# Mutational analysis of a minibinder against UPF0301 protein H0V84_12830

The target is UPF0301 protein H0V84_12830 from an Actinomycetes bacterium.

Target sequence: MAETPSHGDADPGTLKGKLLVASPALHDPNFRRSIVLVTEHGLEGAMGLVLARAAPASVAEVAPALGPLVEPGALLYLGGPVQPEAVLVLAEFDRPEESAGLVLGDLGFVRGDADPVLAAGSIRRAQVFAGYAGWGAGQLESELAEPSWVVMAAEPDDVFARDVDTLWHAVLGRQGSRFALLASMPPDPSLN

Starting binder sequence: RRRFIFVRVPVDDRVIFLPVWVDDDDDDDDATTTTVTLWILDDDGELRNYTFTITIRVRDDDDLDIDVTVRDDRGVRRVPASPPPTLRR

All structures and binding effects described here are computed predictions, not experimental measurements.

## The first three strands and the C-terminal loop

The first mutant, F4H+F17M+W39F, changes an aromatic residue in each of binder strands 1, 2 and 3. The starting design, which is the initial baseline, has no reliable placement on the target, so none of them has an assignable contact. Next to this baseline, the mutant is predicted to bind worse. Its placement is also uncertain, leaving the decline unexplained, and it is discarded.

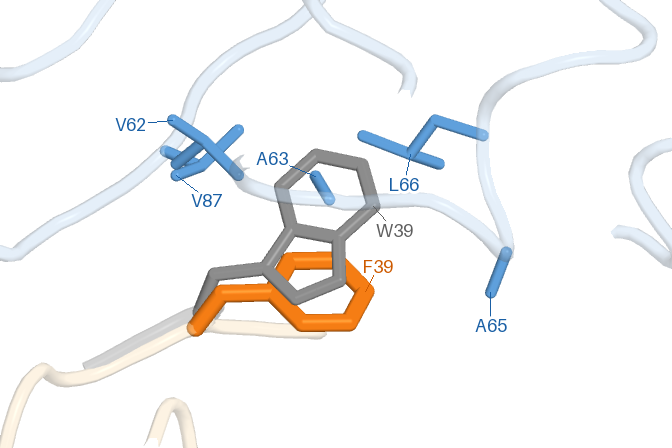
W39F near target Val62, Leu66 and Val87, with the old binder overlaid on the new pose, the old side chain in gray, the new one in orange and target residues in blue. Here and below, any dashes link polar atoms that lie close in one sampled model; the description keeps to bonds found in a majority of the models.

F4Y+L87V adds a hydroxyl to binder Phe4 and shortens Leu87 in the binder's C-terminal loop, neither of which has a known partner. The likely result is worse binding. The complex remains poorly defined, so neither mutation can be singled out, and both are dropped.

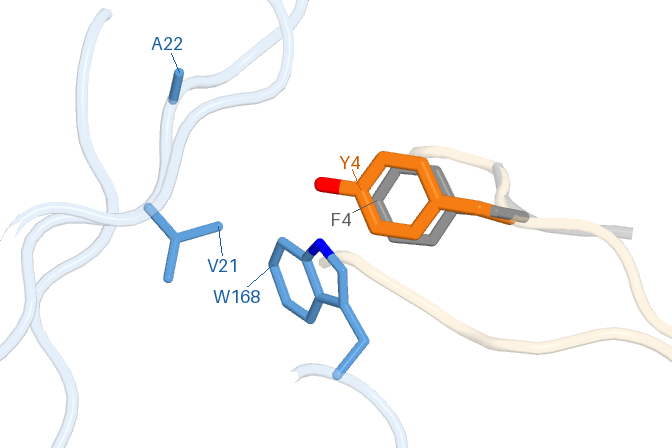
F4Y near target Val21, Ala22 and Trp168, with the old binder overlaid on the new pose.

T37R puts a long, positive side chain in binder strand 3, where Thr37 has no established contact. Following T37R, the modelled complex shows impaired binding. No dependable pose emerges to suggest why, and the threonine stays.

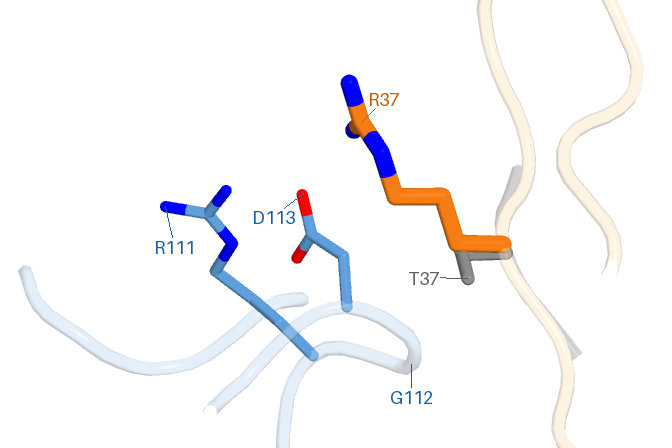
T37R with target Arg111, Gly112 and Asp113.

I40T+L41A+L87M trims two hydrophobic residues in binder strand 3 and makes the side chain at 87 more flexible, again at positions without known contacts. Against the baseline, this variant is expected to bind worse. Lost hydrophobic surface could contribute, but the pose is too uncertain to tell. The mutant is not kept.

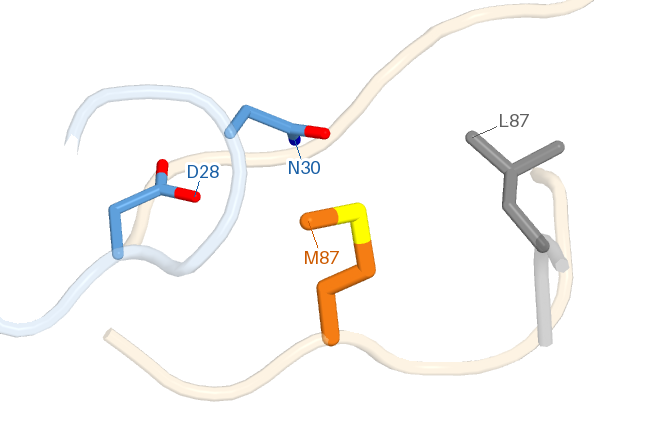
L87M near target Asp28 and Asn30, with the old binder overlaid on the new pose.

## Arginines in strand 2 and at the C-terminus

R14I exchanges binder Arg14, in strand 2 and with no assignable partner, for a branched hydrophobic residue. Binding is likely worse. The model still cannot place the binder with confidence, and the starting design remains the baseline.

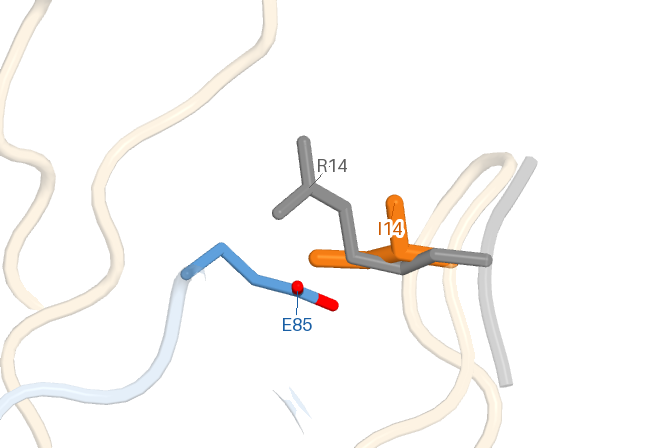
R14I with target Glu85.

R88N replaces the binder's penultimate residue, also without defined contacts, with a shorter, neutral amide. Following R88N, the complex shows greatly improved predicted binding. The binder now adopts a well-defined pose, although Asn88 only grazes target Pro81 and Val82. So light a contact hardly explains the gain; possibly the arginine's bulk or charge keeps the tail from settling. R88N becomes the baseline.

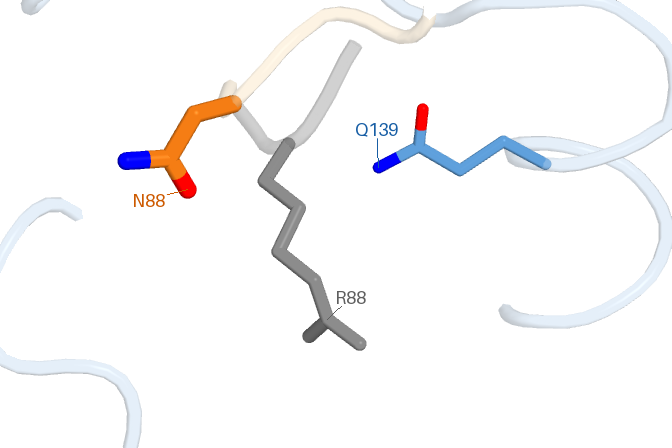
R88N with target Gln139.

R14N+R89W changes two binder arginines. Arg14 lies against target Glu85 and forms a salt bridge with it, while Arg89 pairs with target Asp28 and Glu143 and rests on Phe31 and Trp135. Next to the baseline, the variant is predicted to bind far worse. The defined pose disappears. Neither replacement carries a positive charge, so the loss of salt bridges is a plausible cause, though the two effects cannot be separated. Both arginines are retained.

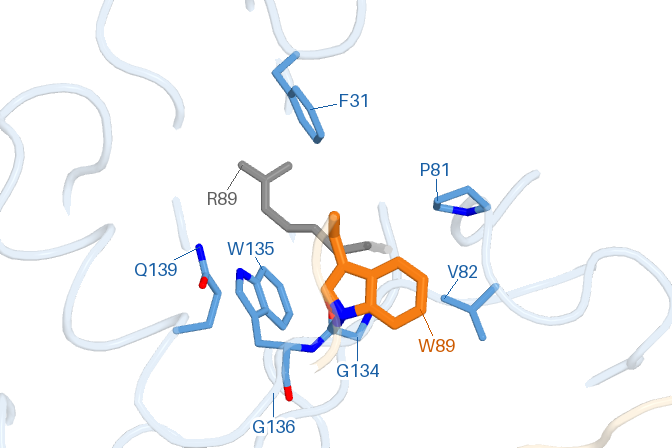
R89W with target Phe31, Pro81, Val82, Trp135 and Gln139.

## Contacts with target Gln83 and the Gly112 loop

F17D+N49T alters binder strands 2 and 4. Phe17 hydrogen-bonds through its backbone to target Gln83 and Tyr132, and Asn49 bonds to the backbone of target Gly112 and touches Asp113. The prediction is better binding. Both new residues preserve these interactions. Elsewhere, binder Pro19 meets target Tyr132 and binder Leu38 meets target Ala86 and Leu88, while binder Arg1, Phe4 and Phe6 give up contacts with target Leu43, Gly45 and Ala46, respectively. Position 17 appears not to need its ring, and threonine generally suits a strand better than asparagine, but the source of the gain is unresolved. Both mutations carry forward.

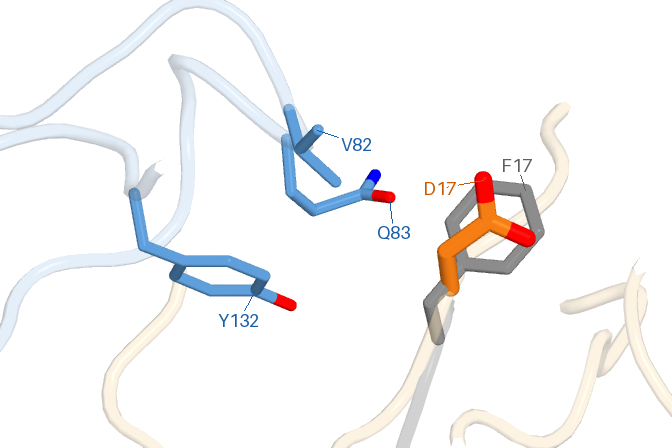
F17D with target Val82, Gln83 and Tyr132.

D13G+T37S+D63S removes two binder aspartates, in a loop and in strand 5, that have no persistent target contact. It also takes a methyl group from binder Thr37, which lies against target Gly112 and Asp113. Following these mutations, the modelled complex shows improved binding. Ser37 keeps that packing and adds a backbone-to-backbone hydrogen bond with Gly112 and a hydrogen bond to Asp113. The binder's Arg1, Phe4 and Phe6 contacts return, and those just gained by Pro19 and Leu38 lapse. Serine may fit closer to the target loop, and less negative charge may suit this acidic surface, but neither effect is isolated. All three mutations join the baseline.

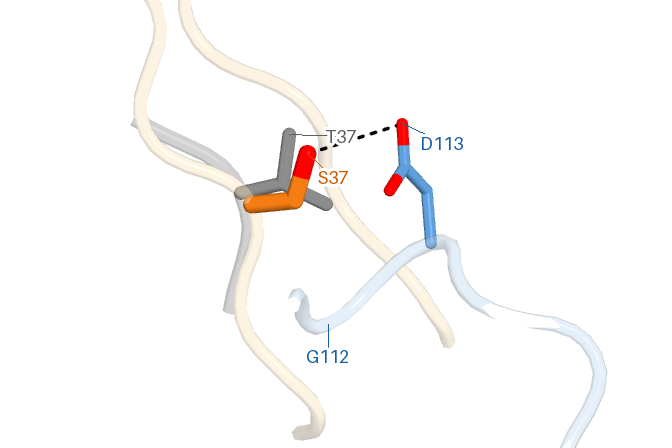
T37S with target Gly112 and Asp113.

## The C-terminal loop and the strands around the interface

P83K+L87I changes binder Pro83, which makes no lasting contact, and Leu87, which sits on target Gly134 and Trp135. Relative to the baseline, the variant is expected to bind worse. Ile87 keeps both contacts, Lys83 forms a salt bridge with target Glu44, and binder Ile5 also packs against Glu44. However, binder Arg1 leaves target Leu43, Phe4 loses its backbone bond to target Gly45, and Phe6 leaves target Met47. The new salt bridge may come at the cost of shifting strand 1, and the mutant is set aside.

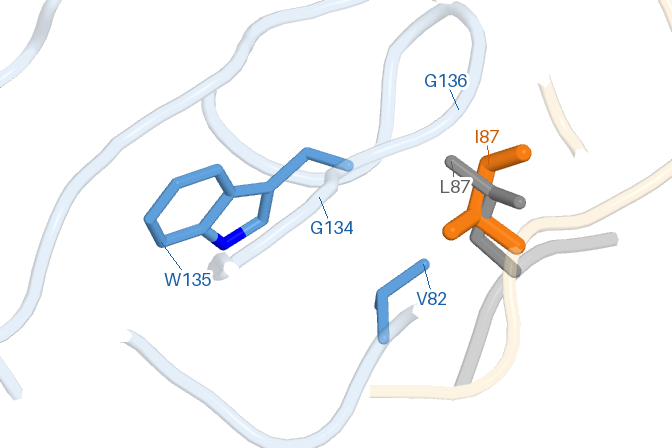
L87I with target Val82, Gly134, Trp135 and Gly136.

V15I+V36I enlarges two binder strand residues. Val15 bonds to target Gln83 through its backbone, and Val36 has no regular partner. Binding is likely unchanged. Ile15 keeps the bond and Ile36 gains no steady contact, suggesting that the added methyl groups have little to engage. The baseline keeps both valines.

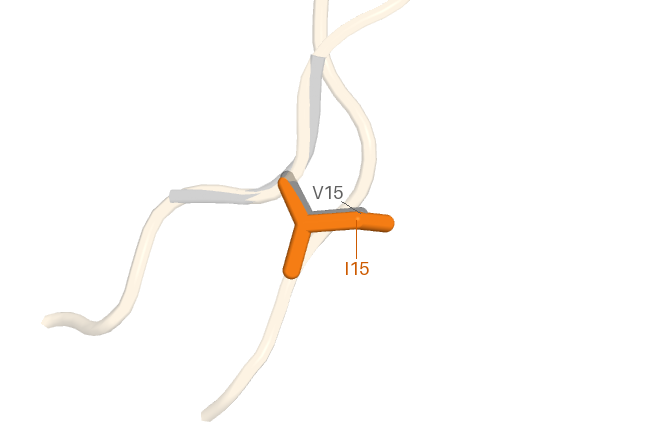
V15I, with no target residue close enough to be drawn.

T53V swaps a hydroxyl for a methyl at a binder strand 4 position without sustained target contact. Following T53V, the complex shows essentially unchanged predicted binding. Val53 also stays off the interface, which probably explains the neutral result, and it is not adopted.

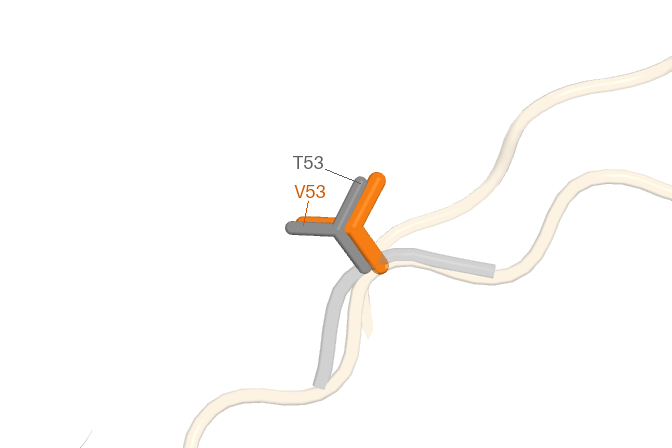
T53V, with no target residue near enough to appear.

T33I+P83K+L87I combines the earlier loop mutations with one in binder strand 3. Of the original residues, only Leu87 steadily touches the target, at Gly134 and Trp135. Next to the baseline, this variant is predicted to bind worse. Ile33 finds no partner, Ile87 keeps only Gly134, and binder Lys83 and Ile5 again engage target Glu44. The bond between binder Phe4 and target Gly45 is lost, as is the contact of binder Trp21 with target Gly42. A similar displacement may be responsible, and the mutant is rejected.

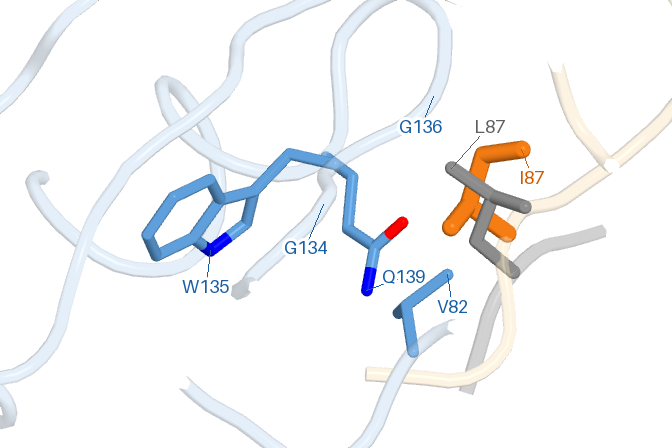
L87I with target Val82, Gly134, Trp135 and Gln139.

L87I alone moves the branch point of the binder side chain that rests on target Gly134 and Trp135. The likely outcome is no change in binding. Ile87 makes no steady contact here, and binder Phe6 loses target Met47, so these interactions appear dispensable. By inference, the two preceding declines with L87I owe more to P83K, alone or in combination. The baseline retains Leu87.

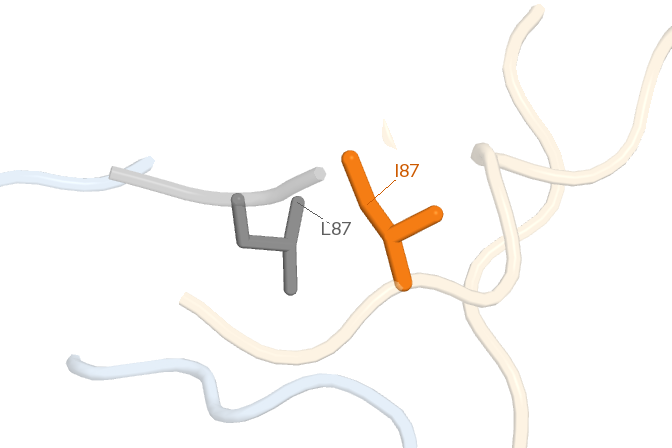
L87I with the old binder overlaid on the new pose and no target residue within drawing range.

R1Y+L87F places aromatic rings near both ends of the binder, where Arg1 touches target Leu43 and Leu87 touches target Gly134 and Trp135. Following these mutations, the modelled complex shows impaired binding. Phe87 keeps its partners and adds target Val82, but Tyr1 has no stable contact. Binder Ile5 moves against target Glu44, while binder Phe4, Phe6 and Trp21 lose interactions with target Gly45, Ala46 and Gly42, respectively. Either ring could be disturbing this edge of the interface, and neither is kept.

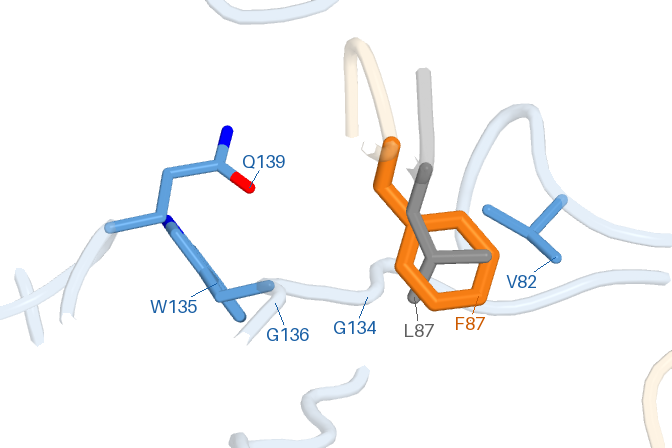
L87F with target Val82, Gly134, Trp135 and Gln139.

I5V shortens binder Ile5, a strand 1 residue that just brushes target Glu44. Compared with the baseline, the variant is expected to bind worse. Val5 packs more fully against Glu44, and binder Leu87 gains a backbone hydrogen bond to target Gln139, but binder Arg1 and Trp21 lose target Leu43 and Gly42. The smaller side chain may let the strand slip into a less favorable position, so Ile5 stays.

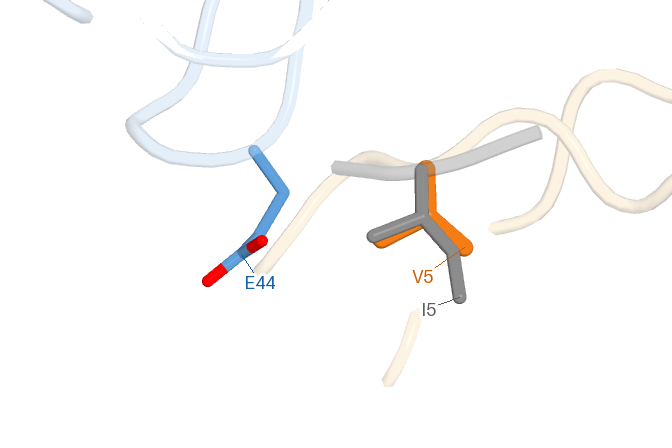
I5V with target Glu44.

## What the target asks of a binder

The best design carries D13G+F17D+T37S+N49T+D63S+R88N. It has a confidently modelled interface and is predicted to bind far better than the starting design.

Final binder sequence: RRRFIFVRVPVDGRVIDLPVWVDDDDDDDDATTTTVSLWILDDDGELRTYTFTITIRVRDDDSLDIDVTVRDDRGVRRVPASPPPTLNR

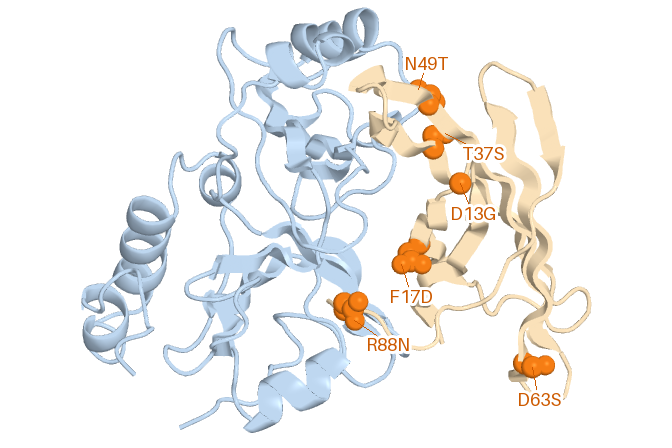
The final complex, with the target in pale blue, the binder in pale orange and the side chains that differ from the start as orange spheres.

The predictions favor a binder that combines backbone hydrogen bonds with hydrophobic packing. Binder Phe4 bonds to the backbone of target Gly45 and, with Phe6, covers Ala46 and Met47. Binder Trp39 and Leu41 bond to the backbones of target Val87 and Glu85, and together with Leu47 they cover the target patch formed by Val62, Leu66, Val87 and Val89. Large nonpolar side chains suit these sites, an inference from the modelled contacts rather than from single mutations.

Around this core, the models favor arginine at binder positions 14 and 89, facing target Glu85 and the Asp28/Glu143 pair, and binder Arg3 supplies a further salt bridge to target Glu44. Small hydroxyl-bearing residues at binder positions 37 and 49 fit the target's Gly112–Asp113 loop. Binder positions 15 and 17 bond through their backbones and tolerate the side-chain changes tried. Asparagine in place of arginine at binder position 88 gives the clearest predicted gain.

The predictions argue against removing Arg14 and Arg89 together, shortening Ile5, or combining Lys83 with Ile87 or Tyr1 with Phe87. Hydrophobic additions away from the target bring no computed benefit, and a new contact, even a salt bridge, can accompany weaker predicted binding when the binder loses its hold around target Gly42 to Met47.